The starting design is an antibody Fv, made of heavy-chain (HC) and light-chain (LC) variable domains, set against a mostly helical patch of an HTH marR-type domain-containing protein from Alteromonadaceae. All structures here, and all verdicts on whether a mutation strengthens, weakens or maintains binding, come from computation rather than experiment.

Target: MADSTDTFSKIAVLQKLLLSSKIANKRMDEVFSEIDLKKSSFEVLAALLNAAPEYALTPNKLMELTHITSGSMTTRIDKLSKKGWVERISNSSDKRSIKVALTDSGRSVIESAVAKHEEAVDKLLGNLTDKEQQRLLKLLCKLTD

Starting design: VH: EVQLVESGGGLVQPGKSLKLSCEASGFIVEYSSMHWVRQAPGRGLESVAYISYLGVLKKYADAVKGRFTVSRDNAKNLLFLQMNILKSEDTAMYYCARNDYRRSYWGQGTMVTVSS VL: DIQMTQSPSSLPASLGDRVTINCQASQDIGDELNWYQQKPGKAPKLLIYYATNLADGVPSRFSGSGSGRDSSFTISSLESEDIGSYYCQQRYDGFLTFGPGTKLEIK

Here is the predicted structure of the unmutated complex.
Amino acid sequence: MADSTDTFSKIAVLQKLLLSSKIANKRMDEVFSEIDLKKSSFEVLAALLNAAPEYALTPNKLMELTHITSGSMTTRIDKLSKKGWVERISNSSDKRSIKVALTDSGRSVIESAVAKHEEAVDKLLGNLTDKEQQRLLKLLCKLTD
Amino acid sequence: EVQLVESGGGLVQPGKSLKLSCEASGFIVEYSSMHWVRQAPGRGLESVAYISYLGVLKKYADAVKGRFTVSRDNAKNLLFLQMNILKSEDTAMYYCARNDYRRSYWGQGTMVTVSS
Amino acid sequence: DIQMTQSPSSLPASLGDRVTINCQASQDIGDELNWYQQKPGKAPKLLIYYATNLADGVPSRFSGSGSGRDSSFTISSLESEDIGSYYCQQRYDGFLTFGPGTKLEIK
């Protein structure tokens, strides 16, 4: 039992939080490198996959869901469109705006990536019980409020 | 505590349908990868269906593709297996399972018997 | 897609014996292989995860080794409570595949 851990608990928490974020990003980068997919591209494609049955969202909704800035979102959509994974379509609800939609190829890519992503998340959190994960989530929400 | 309870098994004639349910407690089904695994009497384990977290990806064993559908009800924290066009080969104990990095959770199973 | 084999299919052994069960995958699966024990009438129980790691609450007489296509599971000294069936299992794109099983019997 180390009494010094109690003395530095605030700094230790911050350091572990920063390290955990770095480790999580590295694990995700490894997954995305295996399938030649950037993290931001995964986030956009996953948001579209979750928008079944249309598989389409406006760029504004995508920014809300992914935390990607307006300029970066335009660039990401352009890159994904060049790869043939998304396409721009008219918005039937508001013809003054457009939606970004998954293509069949894009859907295939993101479905495989979701499976690999889930495995990586499971490995990352695997040393924590369900109760510990739930508690950690609550604590992280308090930190980011 | 994590618990899984299967129900909906029974005796059914070939060509008919049956829907299995799995009630989960101690975790949220929507945020977990879930599996249906079956075991014919005296035989080994065979995975039949998988649903990814958030439900966006589903996979099936070749023997059941086109006949079985895995789904869930997030509001009730339930996992389902819809089994159509049942065959005698589908006779088995059906387990609902959650398989994590270092932990595996299984129900006690529900028996499905397909017989004339 | 991925096929698993196990040997032997049936293994009679004496108490105190060292027992080894082998598993082979049709392709390289790295260390993504689990071992399960199933008692008659019961759900399977995880023993070994990611080829070599002992699951919580599992006695230390159980161990796993191997990677790639070939893995093995060992009981260092067989006890009467170890009767049952043993399965290797891998995961590919989320879907589980089990080996055919090994029935362990005490002579």

Numbering is sequential along each chain. HC S33, Y50 and Y53 hydrogen-bond to target E118, while HC V56 lies against target L49, N50 and V114. CDR-H3 stretches from target D122 to D130, where HC R98 forms a salt bridge. LC R91 pairs with target D122, and LC Y50 hydrogen-bonds to target E119. Like charges also meet: LC E32 is near target E119, and HC D100 is near target D122 and D130.

Each variant is built on, and compared with, the parent sequence, meaning the best design so far.

What happens with LC E32R + LC T52N?

Result: The variant ranks higher and becomes the parent sequence. In CDR-L1, R32 packs against target E119 and forms a salt bridge with it, replacing a like-charge pairing. N52 in CDR-L2, like the threonine before it, has no lasting target contact. Elsewhere, HC F27 and I28 gain packing against target D130, Q133 and Q134. Turning repulsion into attraction is the likeliest explanation, although the two mutations are not tested separately.

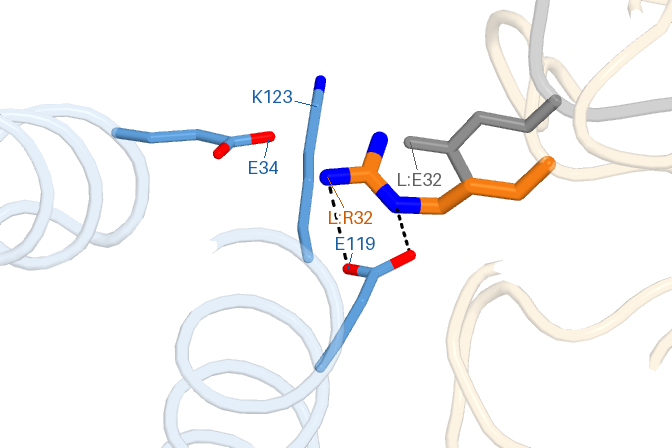
LC E32R is shown with the old side chain in gray, the new one in orange, and target E34, E119 and K123 in blue. Only one of the repeated predictions is pictured each time, with dashes for its possible hydrogen bonds; the text goes by what most predictions agree on, which may be fewer bonds.

How does LC R32Y compare?

Result: This mutation is predicted to impair binding. Tyrosine still packs against target E119 but cannot form the salt bridge, and HC Y101 loses contact with target G126. A new bridge from LC R91 to target E119 apparently does not compensate. Position 32 seems to benefit from positive charge as well as bulk, and R32 stays.

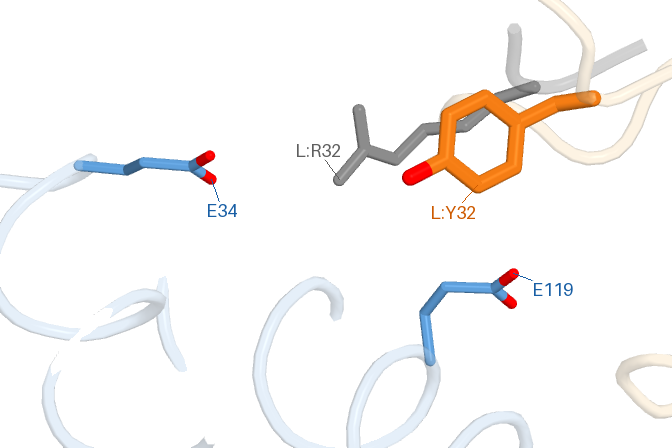
LC R32Y is shown with target E34 and E119.

What is the effect of LC Y92E?

Result: It is predicted to be tolerated, with no real gain, so the parent sequence stands. This CDR-L3 tyrosine only grazes target K116, and the glutamate finds no steady partner. LC D93 gains packing against target S112, while HC I28 loses its contacts with target Q133, Q134 and L137. Position 92 appears to contribute little directly.

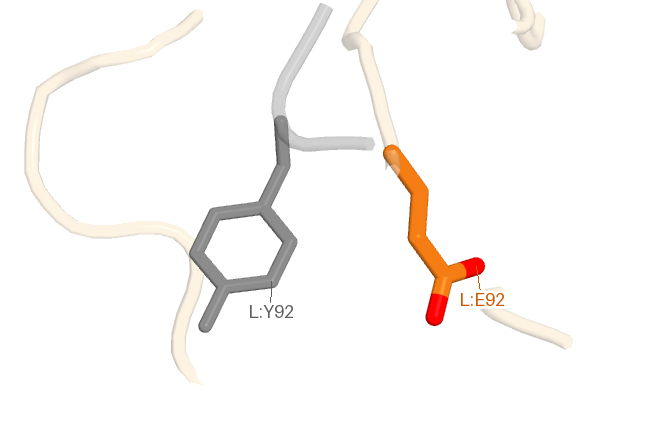
LC Y92E is shown with the old binder laid onto the new pose and no target residue close enough to draw.

Where does HC Y53H rank?

Result: It ranks about level with the parent sequence and is not kept. In CDR-H2, histidine gives up the tyrosine's hydrogen bond to target H117, but still packs against target E118 and makes a backbone hydrogen bond with it. HC S33 loses its own backbone bond to that residue. A smaller ring seems sufficient here, and the bond to target H117 looks dispensable.

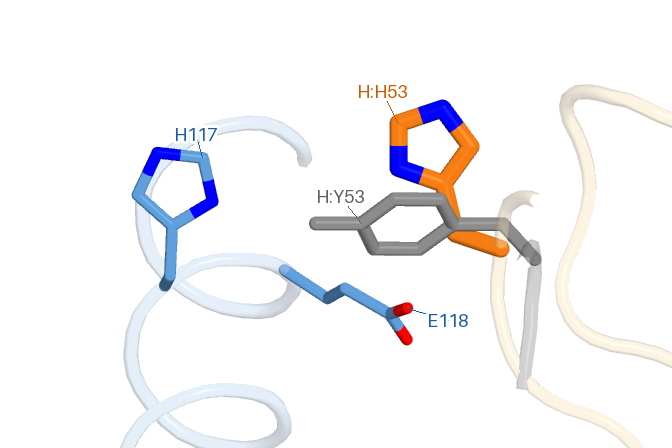
HC Y53H is shown with target H117 and E118.

What does HC Y101E do?

Result: The mutation is predicted to destabilize the complex and is dropped. Glutamate at this CDR-H3 position touches the same target residues as tyrosine: D122, K123 and G126. However, HC R103 loses its hydrogen bond to the backbone of target G126. A broad, neutral ring probably covers this surface better than an acid placed beside target D122, even with target K123 nearby.

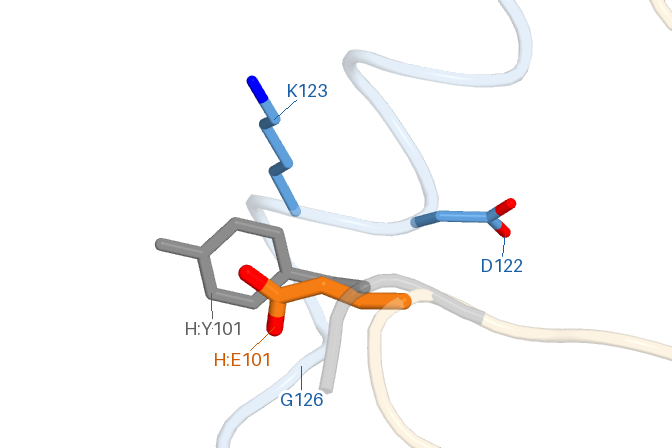
HC Y101E is shown with target D122, K123 and G126.

How does HC L57V + LC G94E fare?

Result: The variant scores far below the parent sequence, which is retained. Beforehand, HC L57 in CDR-H2 packs against target E111 and V114, and LC G94 in CDR-L3 lightly touches target A115. Afterward, the model cannot place the antibody reliably, so there are no new contacts to read. Valine shortens a packing side chain and glutamate adds bulk and charge, but this variant cannot separate their effects.

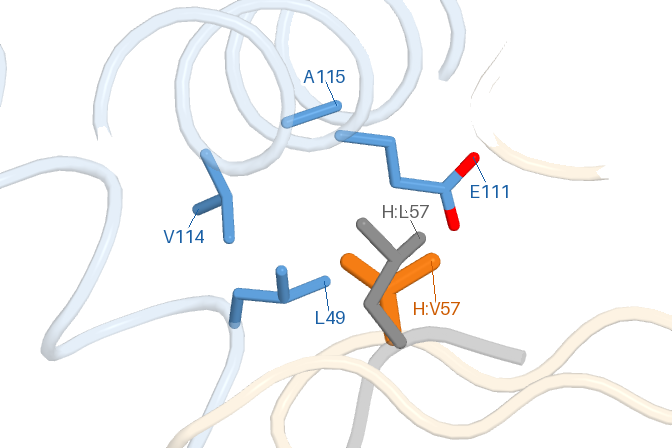
HC L57V is shown with target L49, E111, V114 and A115.

What follows from HC G26R + HC S32E + HC Y53L?

Result: Together they are predicted to be severely damaging, and none is kept. In the parent sequence, CDR-H1 residue G26 skims target D130 and Q134, S32 skims target E118, and Y53 engages target H117 and E118. The variant has no dependable pose. An added acid near target E118, loss of the ring at 53 or bulk at 26 could each contribute.

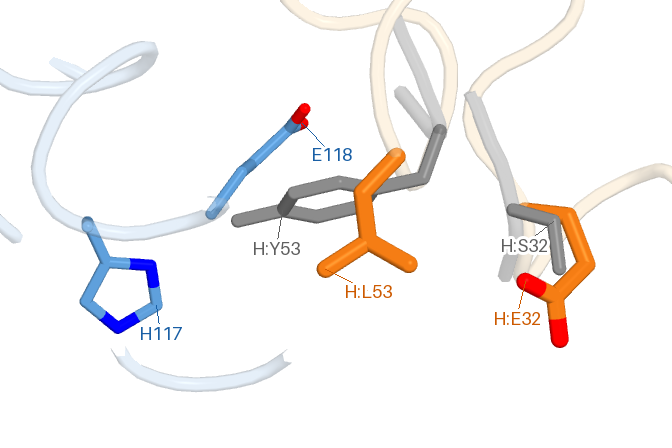
HC Y53L and HC S32E are shown with target H117 and E118.

How does LC Y50I score?

Result: It scores below the parent sequence and is set aside. The CDR-L2 tyrosine both packs against target E119 and hydrogen-bonds to it, whereas isoleucine is shorter, has no hydroxyl and hardly reaches it. HC Y101 gains contact with target E119 but loses target G126. This exposed acid seems to suit a partner with both reach and a hydrogen-bond donor.

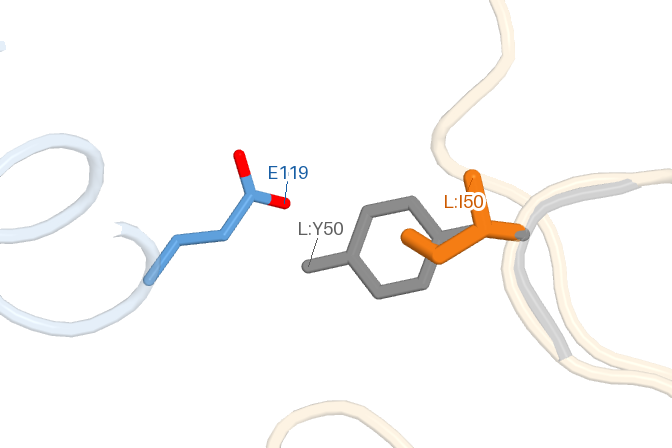
LC Y50I is shown with target E119, the old binder laid onto the new pose.

What comes of HC V56I + LC D31N + LC D93N?

Result: The combination is predicted to improve binding, and all three mutations enter the parent sequence. HC I56 in CDR-H2 packs against target L49, as valine did, with one more carbon. LC position 31 in CDR-L1 has no steady contact either way. LC N93 in CDR-L3 brushes target S112 as well as A115. These small shifts do not explain the gain. Fuller hydrophobic packing or fewer negative charges facing an acidic patch may help, but no single mutation can be credited.

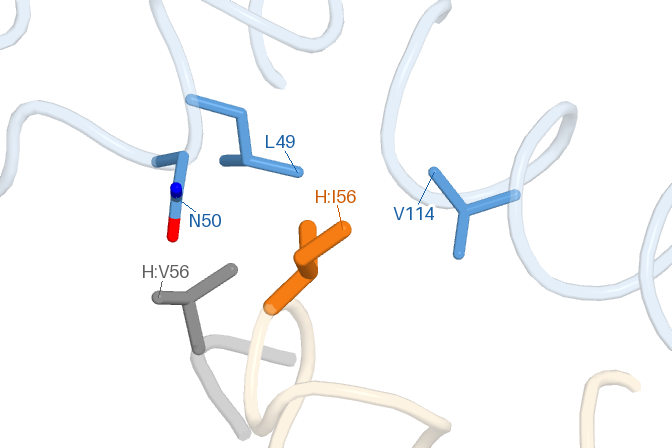
HC V56I is shown with target L49, N50 and V114.

What is the outcome of HC N99Q?

Result: Predicted binding is essentially unchanged, and N99 stays. Either amide at this CDR-H3 position makes only glancing contact with target D122. HC Y101 picks up packing against target G126, and LC R91 a salt bridge with target E118, which shows that added contacts need not raise the ranking.

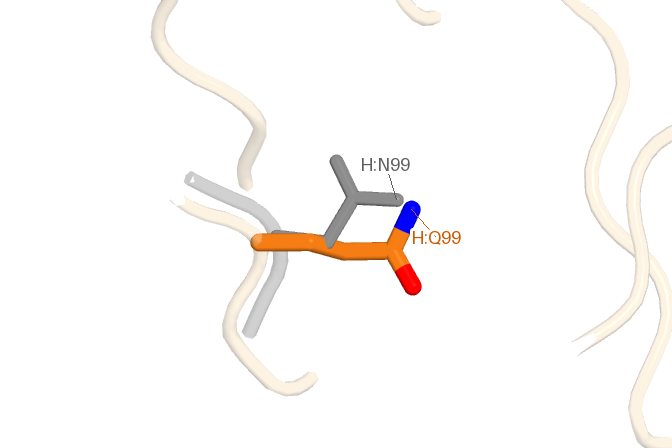
HC N99Q is shown with no target residue close enough to draw.

How does HC G26K perform?

Result: The variant ranks lower and is discarded. Glycine sits lightly against target D130, K131 and Q134. With lysine comes a backbone hydrogen bond to target Q134, but HC F27 loses its packing against target D130, and HC I28 against target Q133 and Q134. New HC Y101 contacts do not make up the difference. A long side chain here may shift CDR-H1, a reading that also fits the earlier variant containing G26R.

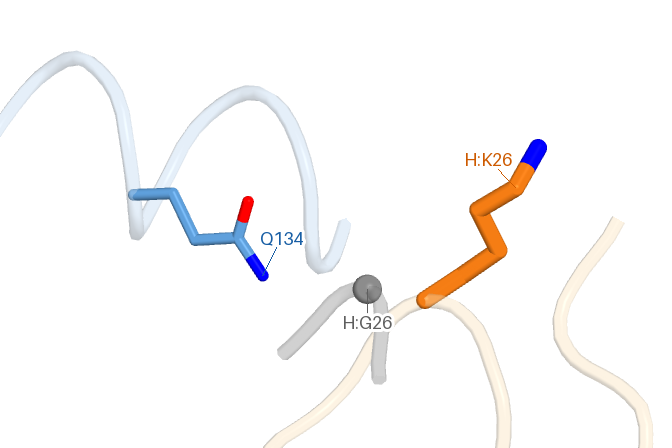
HC G26K is shown with target Q134.

What happens with HC I28Q + HC Y101Q + HC R103E?

Result: The variant ranks far lower, leaving the parent sequence in place. Originally, I28 packs against target Q133, Q134 and L137, Y101 covers target D122 and K123, and R103 hydrogen-bonds to the backbone of target G126 and L128. No trustworthy pose emerges after the mutations. Two packing groups become polar amides, and glutamate cannot donate hydrogen bonds as arginine does, but their shares of the loss are unknown.

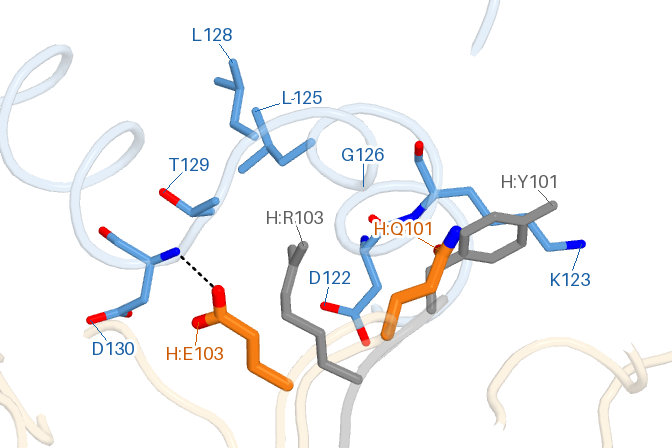
HC R103E and HC Y101Q are shown with target D122, K123, L125, G126, L128, T129 and D130.

What does LC G94E do on its own?

Result: It is predicted to impair binding severely, so glycine remains. Although G94 only brushes target A115, replacing it leaves the complex without a reliable pose. CDR-L3 may need glycine's backbone flexibility, or may lack room for an acidic side chain. This mutation could account for the earlier loss with HC L57V + LC G94E, leaving the effect of L57V unresolved.

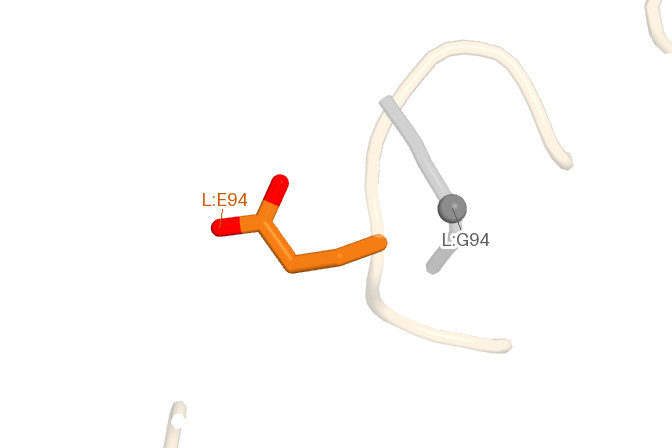
LC G94E is shown with no target residue close enough to draw.

How does HC S33G compare?

Result: The mutation is predicted to stabilize the complex and joins the parent sequence. This CDR-H1 position loses its side-chain hydrogen bond to target E118 but keeps the backbone one. HC Y50 gains packing against target E118, and HC Y53 against target V114. Removing the side chain may let these rings settle closer, outweighing both the lost bond and the renewed proximity of HC D100 to target D122.

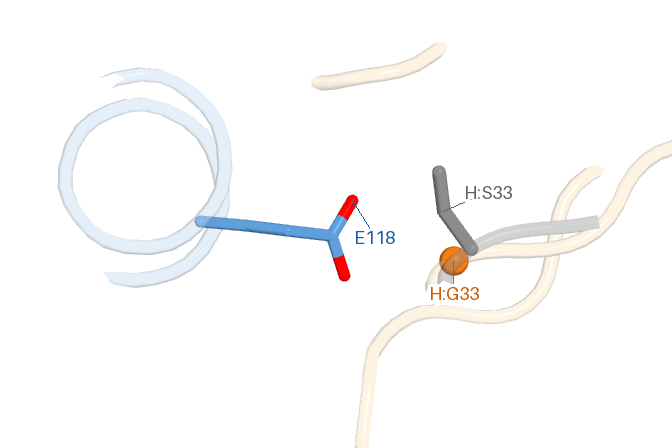
HC S33G is shown with target E118.

What is the effect of LC L96I?

Result: It scores on a par with the parent sequence and is not adopted. Neither isomer at this CDR-L3 position holds a steady target contact. HC Y53 and L57 gain packing against target H117 and V114, respectively, while HC K59 loses a salt bridge with target E111. These indirect changes may roughly cancel.

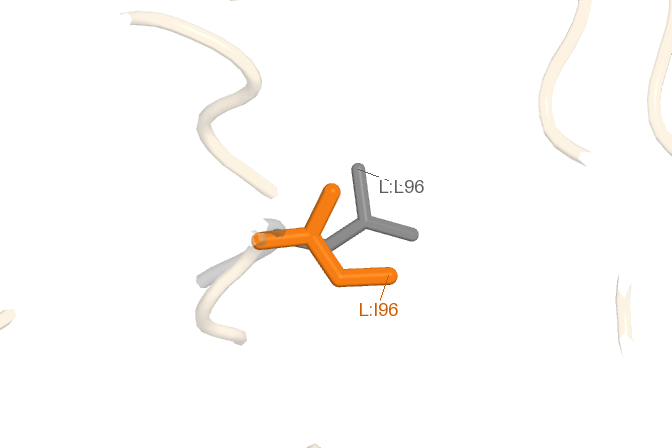
LC L96I is shown with no target residue close enough to draw.

The best design carries HC S33G + HC V56I + LC D31N + LC E32R + LC T52N + LC D93N. It ranks far above the start, and its interface is predicted with moderate confidence.

Final design: VH: EVQLVESGGGLVQPGKSLKLSCEASGFIVEYSGMHWVRQAPGRGLESVAYISYLGILKKYADAVKGRFTVSRDNAKNLLFLQMNILKSEDTAMYYCARNDYRRSYWGQGTMVTVSS VL: DIQMTQSPSSLPASLGDRVTINCQASQDIGNRLNWYQQKPGKAPKLLIYYANNLADGVPSRFSGSGSGRDSSFTISSLESEDIGSYYCQQRYNGFLTFGPGTKLEIK

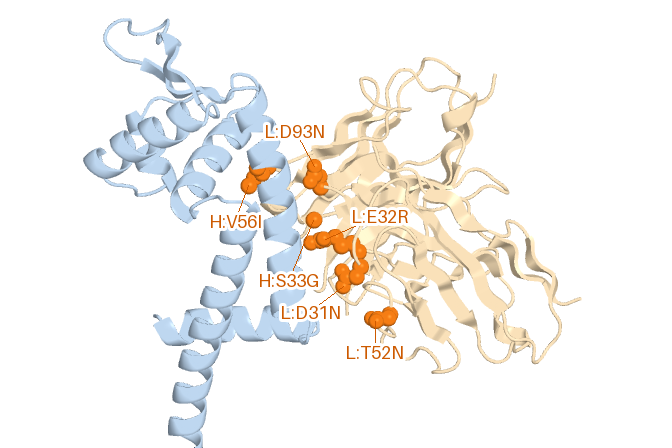
The whole final complex is shown with the target in pale blue, the binder in pale orange and side chains that differ from the start as orange spheres.

For this target, the predictions favor positive charges and hydrogen-bond donors facing its acids. Target E119 is best served by LC R32 and Y50, and target E118 by the rings of HC Y50 and Y53, with glycine at HC 33; histidine also serves at HC 53. In the final model, HC K59 and R98 form salt bridges with target E111 and D130, and HC R102 and R103 hydrogen-bond to the target loop from G126 to L128, though none of these four is tested alone.

Packing comes from aliphatic HC I56 against target L49 and V114, HC F27 and I28 along target D130 to L137, and aromatic HC Y101 over target D122 and K123. The predictions favor keeping glycine at HC 26 and LC 94, despite their slight contacts. They disfavor acids at LC 32, LC 94 and HC 101, a long basic side chain at HC 26, and trading the polar partners of target E119 for side chains that only pack.